# Shaping a nanobody against a Streptomyces I36 protein

The surface covered by this nanobody lay on a peptidase inhibitor family I36 protein from an unclassified Streptomyces. Its strands and loops offered hydrophobic side chains, positive charges and exposed backbone.

Target sequence: MRRSVLKARITRSAGVALAAGVIGMGVMTTPAQAAAGSCYRDSICVWSKENFKGRYGRVEAQARHCTSSRSVGARSINNNTRFMLNMYSKTNCKGRVFSLNWGTKMKDGFPFPVKSFKTM

Starting nanobody: QVQLQESGGGLVQAGGSLRLSCTTSGLISSILNVSWFRQAPGEEREFVGAIFLSGGRTDYADSVKGRFTISRDNAKNTFYLQMNSLKTEDTAVYYCAAIAPLRRDPSEVKLYWGQGTQVTVSS

In silico complex, binder last:
Amino acid sequence: MRRSVLKARITRSAGVALAAGVIGMGVMTTPAQAAAGSCYRDSICVWSKENFKGRYGRVEAQARHCTSSRSVGARSINNNTRFMLNMYSKTNCKGRVFSLNWGTKMKDGFPFPVKSFKTM
Amino acid sequence: QVQLQESGGGLVQAGGSLRLSCTTSGLISSILNVSWFRQAPGEEREFVGAIFLSGGRTDYADSVKGRFTISRDNAKNTFYLQMNSLKTEDTAVYYCAAIAPLRRDPSEVKLYWGQGTQVTVSS
Repeated sequence: MRRSVLKARITRSAGVALAAGVIGMGVMTTPAQAAAGSCYRDSICVWSKENFKGRYGRVEAQARHCTSSRSVGARSINNNTRFMLNMYSKTNCKGRVFSLNWGTKMKDGFPFPVKSFKTM
Repeated sequence: QVQLQESGGGLVQAGGSLRLSCTTSGLISSILNVSWFRQAPGEEREFVGAIFLSGGRTDYADSVKGRFTISRDNAKNTFYLQMNSLKTEDTAVYYCAAIAPLRRDPSEVKLYWGQGTQVTVSS
């Protein structure tokens, strides 16, 4: 089967390449383009709307560091760090909280818009 | 997929105590944390407290700290909310919720909700 594992025609690169296996570089896994909700390693990525849409923000991980939103808060998030992440309903890591394990992302269903978060 | 069912709600006098239960079923070994929320009529759902299964840490909303305690019984797959020194302001429908990964993409998590149990605190 000569099926490339590419689902998208567009693009180009990111993630291109590891497919070191098959016909040179062209037959591998996911195309280079980032999937929805992609987040650079050791980063926390947030979006103002569900499903990793809307206004985007990214911060690099720091241990035990509170980051506050300057806007309406996040409704999807990718915790691509090695820290547990506490997510808060108010700025300055105050108000209601719920937590997200390391290496996980959540595209919707937040009990409140997340206005700050703290690495633990 | 995870299912949750609350029980133990009812009518209680101010100053009294009540224990709610949240029984979990389905893919329960994948649950990462369990939380309690409450919603009074006409108000938004608010966080009450949570227990994190790795390490057993608990957190509580300021309004219930010192009065409410979350615990678990692994043998029964049940989480408890012990509510002491109840006030009329604690009247609400109480929900439990769990965060667990999706089977299809274990890095993606979802929040699963129970159906709720009514707590009414009379003066």

Residues are numbered sequentially along each chain, not by an antibody scheme. Initially, the binder's CDR3 loop ran beside target Thr104 to Lys107, CDR1 and CDR2 gathered around target Ser99, and the framework touched target Arg96, Val97 and Pro111.

Every structure, gain and loss described here was computed rather than measured. Each candidate carried swaps made in the parent, the best binder up to that point.

## Candidate 1

Ile99→Leu and Leu102→Gly changed CDR3, where Ile99 had rested on target Phe98 and Leu102 had no lasting contact. In this model, the pair appeared to leave the binder far better at binding, and the candidate became the parent.

Leu99 lay against target Leu100, Gly102 stayed free, and binder Asp59 gained a hydrogen bond to target Asn86. Leucine branches farther from the backbone than isoleucine and may have fitted this hydrophobic patch better, though neither swap was tested alone.

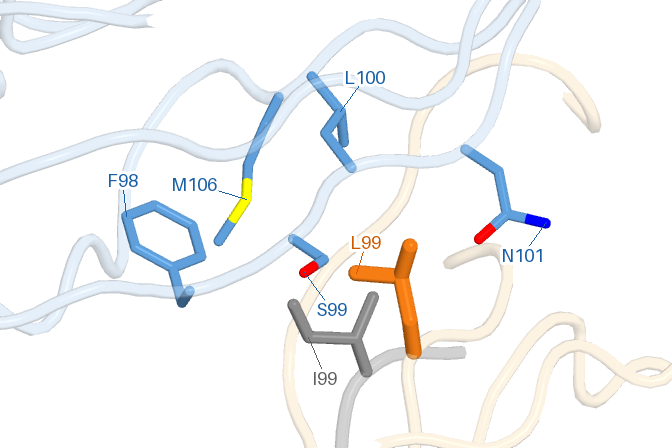
Ile99→Leu, with the old side chain gray, the new one orange, and target residues including Phe98 and Leu100 blue. In every panel, a dashed line is a polar contact in that particular model; the discussion ignores those that don't recur across predictions.

## Candidate 2

Leu32→Gln, Leu99→Ile and Asp105→Gln altered residues that had touched target Asn101, Leu100 and Lys105, respectively, the last through a salt bridge. The computed call was that binding was sharply down.

No reliable pose emerged, and the parent stayed. Glutamine lacks aspartate's charge, so losing the salt bridge may have contributed.

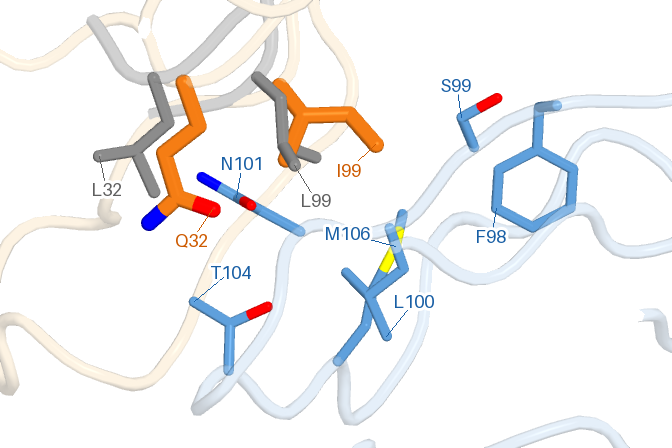
Leu99→Ile and Leu32→Gln beside target Phe98, Leu100 and Asn101.

## Candidate 3

Asn33→Tyr, Leu99→Ile and Ser107→Thr came next. Asn33 had hydrogen-bonded to target Asn101, Leu99 had met target Leu100, and Ser107 had paired backbones with target Lys105. Predicted affinity fell steeply.

The binder's placement was uncertain. Tyrosine's bulk, or branching near the backbone in isoleucine and threonine, could have disturbed the fit.

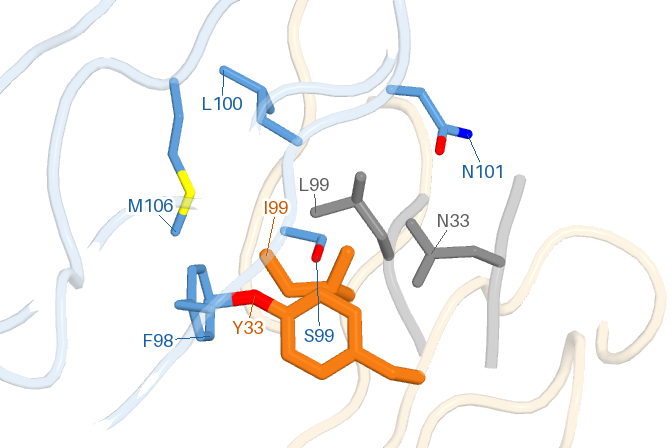
Leu99→Ile and Asn33→Tyr near target Ser99, Leu100 and Asn101.

## Candidate 4

Asn33→Leu and Leu99→Lys changed the partners of target Asn101 and Leu100, while Arg57→Asn shortened a residue that had grazed target Met84 and Met120. As modelled, the trio left the binder much worse at binding.

No dependable structure resulted. Removing a hydrogen-bonding group and bringing charge to a hydrophobic contact were both plausible costs.

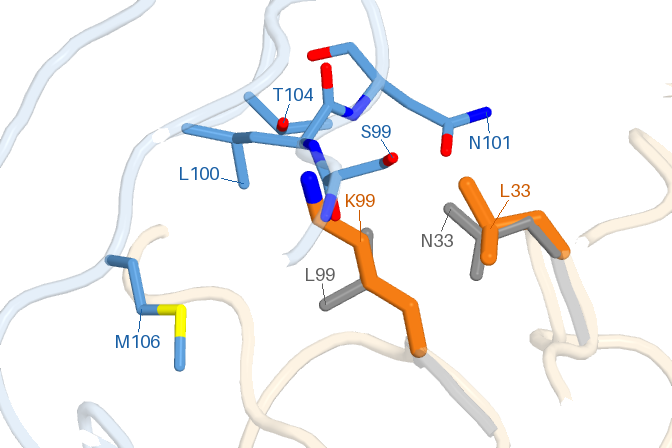
Leu99→Lys and Asn33→Leu overlaid on the parent's pose, with target Leu100 and Asn101.

## Candidate 5

Arg57→Asn and Asp105→Asn neutralized the arginine beside target Met84 and Met120 and the aspartate bridging to target Lys105. The prediction here was a large drop in binding.

Asn57 held no stable contact, and Asn105 only brushed target Lys105. Asparagine keeps aspartate's shape without its charge, suggesting that the salt bridge mattered. Gains elsewhere, including binder Phe37 against target Pro111, apparently did not compensate.

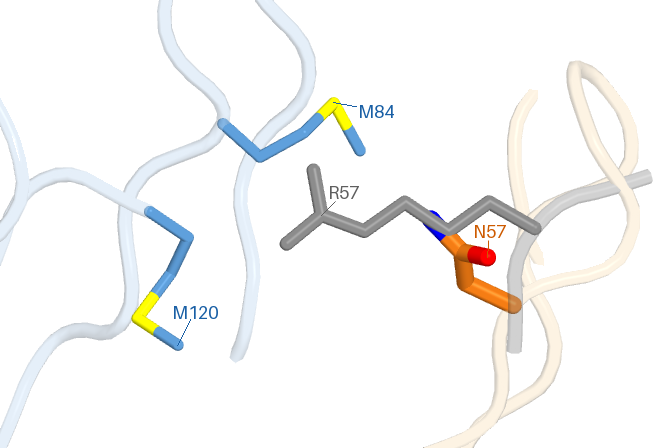
Arg57→Asn beside target Met84 and Met120.

## Candidate 6

Leu99→Ala trimmed the side chain on target Leu100, while Asp105→Phe and Ser107→Tyr replaced partners of target Lys105 with aromatic residues. Expected affinity went far down.

The complex could not be modelled with confidence. Reduced hydrophobic packing and lost charge pairing may both have hurt.

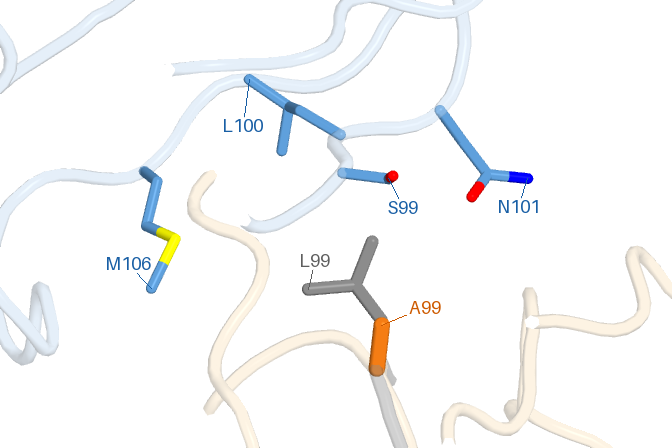
Leu99→Ala on the parent's pose, near target Leu100 and Met106.

## Candidate 7

Asn33→Asp, Asp59→Asn and Ser107→Thr altered residues hydrogen-bonded to target Asn101, Asn86 and the Lys105 backbone, respectively. In this model, they appeared to make a far poorer binder.

Each swap changed size very little, and without a trustworthy pose, contacts could not explain the result.

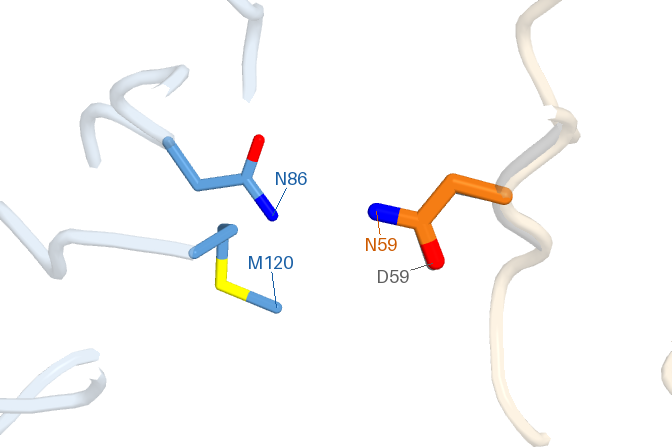
Asp59→Asn on the parent's pose, with target Asn86 and Met120.

## Candidate 8

Leu32→Phe and Phe52→Leu moved an aromatic ring from CDR2 to CDR1. Both old residues had touched target Asn101, and binder Phe52 had also covered target Met84 and Ser99. The computed verdict put binding far lower.

The pose shifted. Phe32 still met target Asn101, but Leu52 merely skimmed target Phe98 and Ser99, and binder Glu44 lost its salt bridge to target Arg96. The ring at position 52 may have steadied the parent's orientation.

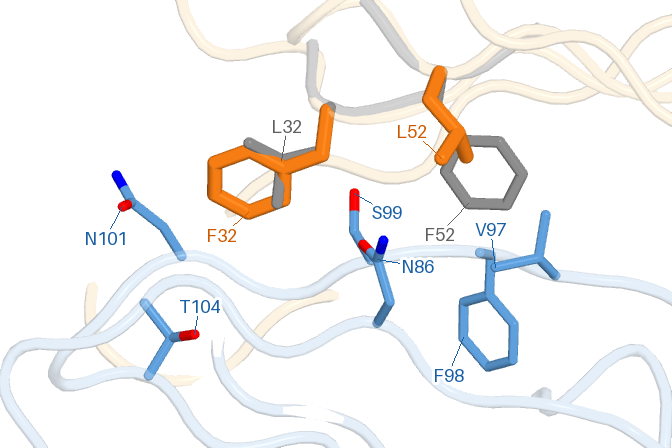
Phe52→Leu and Leu32→Phe, with the parent laid onto the new pose, near target Phe98, Ser99 and Asn101.

## Candidate 9

Asn33→Gln, Arg57→Tyr and Leu99→Arg changed the partner of target Asn101, the loose neighbor of target Met84 and Met120, and the residue on target Leu100. Predicted affinity dropped greatly.

No convincing arrangement was found. Like lysine earlier, arginine at position 99 probably suited the hydrophobic surroundings poorly, although the accompanying swaps clouded that inference.

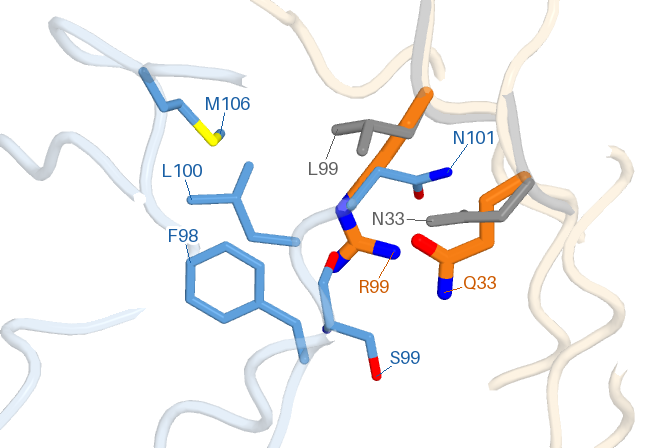
Leu99→Arg and Asn33→Gln on the parent's pose, beside target Leu100 and Asn101.

## Candidate 10

Phe52→Tyr added a hydroxyl to the binder ring lying on target Met84, Ser99 and Asn101, and Asp105→Ser replaced the charged partner of target Lys105. Together they left modelled binding much weaker.

The pose was unresolved, but the missing negative charge was again a suspect.

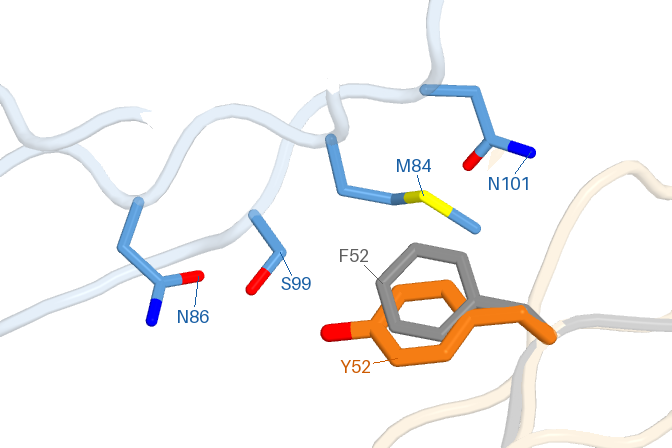
Phe52→Tyr on the parent's pose, among target Met84, Ser99 and Asn101.

## Candidate 11

Phe52→Tyr returned with Arg57→Gly and Glu108→Asp. Binder Phe52 and, faintly, Arg57 had touched the patch around target Met84, while Glu108 had lain against target Lys105 and Lys107. The call from the model was that binding was heavily down.

Tyr52 hydrogen-bonded to target Ser99, Asp108 kept its lysine neighbors, and Gly57 had no persistent partner. These contacts did not explain the loss.

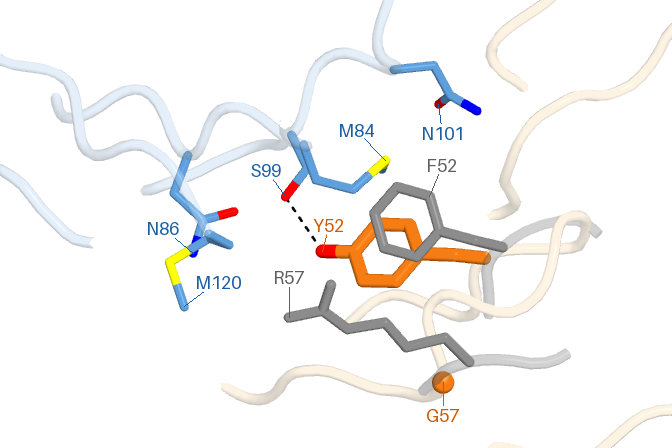
Phe52→Tyr and Arg57→Gly near target Met84, Ser99 and Met120.

## Candidate 12

Ser107→Arg, Lys110→Ser and Leu111→Met changed the end of CDR3. Ser107 had paired with target Lys105's backbone, Lys110 had grazed target Met106, and Leu111 had nestled against target Phe98, Met106 and Pro111. Predicted affinity rose greatly, making this the new parent.

In a shifted pose, Arg107 kept the backbone pairing and also bonded to target Gly103's backbone. Ser110 hydrogen-bonded to target Lys107 and Asp108, while Met111 paired backbones with that aspartate and touched target Gly109. Binder Glu43 gained a salt bridge to target Arg96, and CDR1 released target Asn101. Longer pairing along the target's edge probably helped, though no single swap could be credited.

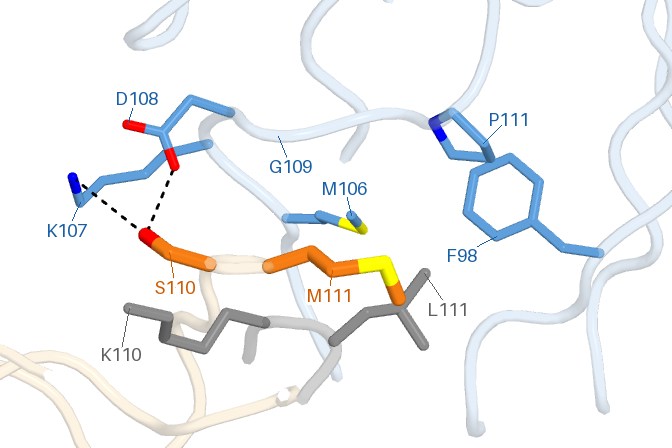
Leu111→Met and Lys110→Ser beside target Met106, Lys107, Asp108 and Gly109.

## Candidate 13

Arg107→Gly, Glu108→Thr and Val109→Leu came together. Arg107 had bonded to target Gly103 and Lys105, and Glu108 had touched the target's Phe52, Lys105 and Lys107. Val109 had paired backbones with those lysines while contacting target Thr104 and Met106. In this model, the swaps appeared to weaken binding severely.

Thr108 and Leu109 preserved their positions' contacts, but Gly107 scarcely reached target Lys105. Glycine's flexibility may have loosened the pairing, and losing glutamate's charge could have added to the cost.

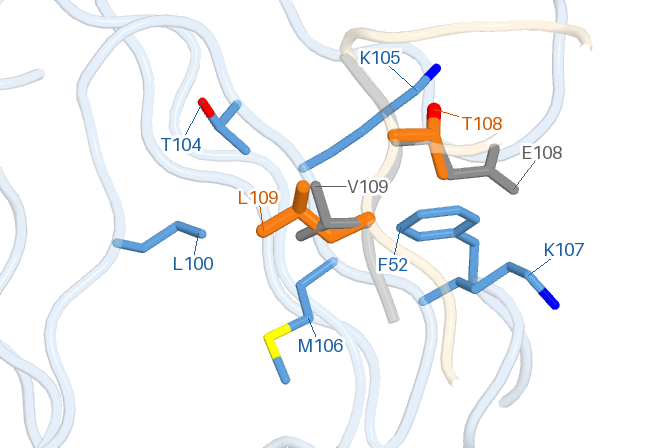
Val109→Leu and Glu108→Thr with target Phe52 and Thr104 through Lys107.

## Candidate 14

Val109→Leu, at the position facing target Thr104 and Met106, reappeared with Asp59→Asn and Pro101→Arg, where this parent had no lasting contacts. The computed call was that binding was up, and all three swaps were carried forward.

Leu109 retained the backbone pairing and its contact with target Thr104, but not Met106. Asn59 and Arg101 stayed unengaged, so contacts did not explain the gain. The result did suggest that leucine was not the main problem in candidate 13.

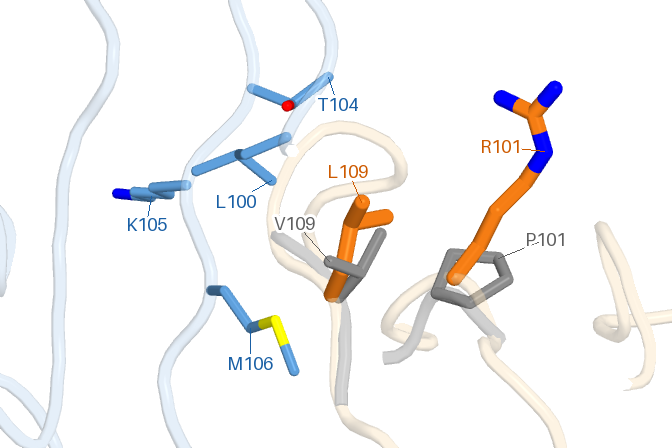
Val109→Leu and Pro101→Arg with target Leu100, Thr104 and Met106.

## Candidate 15

Arg107→Gln, Leu109→Asp and Met111→Lys altered the backbone-paired stretch. Arg107 had also reached target Gly103, Leu109 had touched target Thr104, and Met111 had rested on target Phe98 and Gly109. Predicted affinity plunged.

No credible pose remained. Charges at positions 109 and 111 may have been costly to bury.

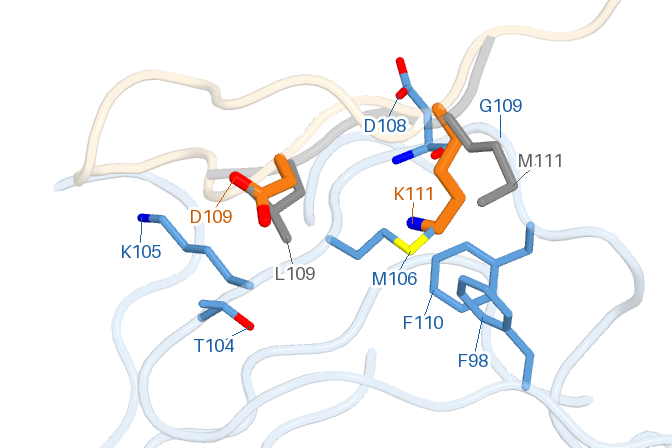
Met111→Lys and Leu109→Asp on the parent's pose, near target Phe98, Thr104 and Gly109.

## Candidate 16

Asp105→Gln and Ser110→Val replaced the salt-bridge partner of target Lys105 and the serine bonded to target Lys107 and Asp108. As modelled, the pair made the binder far worse at binding.

Its position was uncertain. Glutamine lacks the charge and valine the hydroxyl, so either loss could have been responsible.

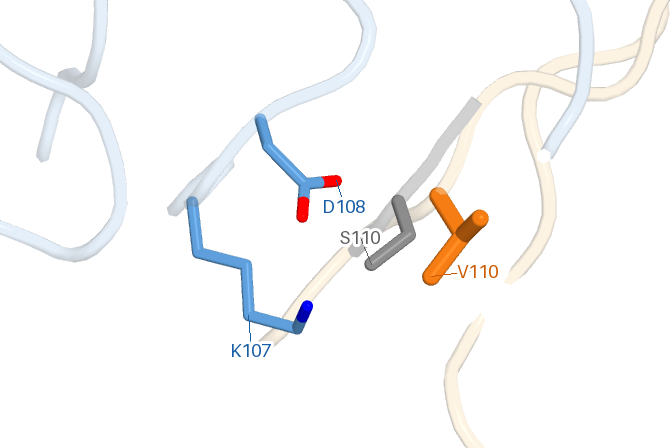
Ser110→Val beside target Lys107 and Asp108.

## What the target favored

Candidate 14 was the best design overall, predicted to bind far better than the start, with a confidently modelled interface. It combined the swaps of candidates 1, 12 and 14.

Final nanobody: QVQLQESGGGLVQAGGSLRLSCTTSGLISSILNVSWFRQAPGEEREFVGAIFLSGGRTNYADSVKGRFTISRDNAKNTFYLQMNSLKTEDTAVYYCAALARGRRDPRELSMYWGQGTQVTVSS

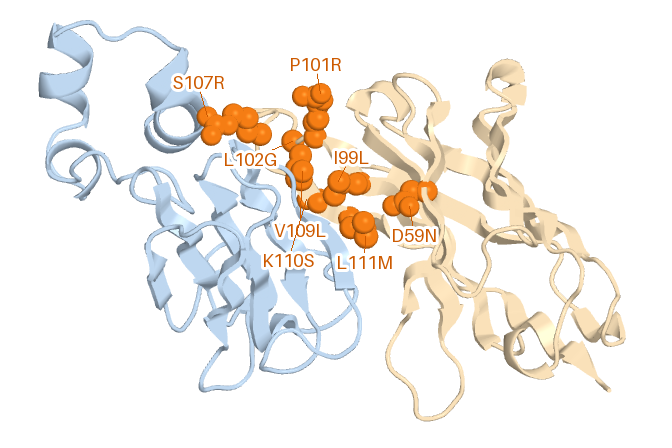
The final complex, with the target pale blue, the binder pale orange, and side chains differing from the start as orange spheres.

The predictions favored a CDR3 whose positions 107, 109 and 111 paired backbones with target Lys105, Lys107 and Asp108. The preferred stretch had arginine at 107, a small hydrogen-bonding serine at 110, and hydrophobic residues at 109 and 111. Leucine was favored at binder position 99, where it finally lay against target Met106.

Around this core, the predictions favored acids facing the target's positive charges: binder Asp105 and Glu108 at target Lys105, and framework Glu43 and Glu46 at target Arg96. The aromatic binder residues Phe37 and Trp113 covered target Pro111.

They disfavored candidates that neutralized binder Asp105, replaced Leu99, put glycine at 107, or brought charge to 109 and 111. Because swaps always came in groups, these preferences remained inferences from combinations.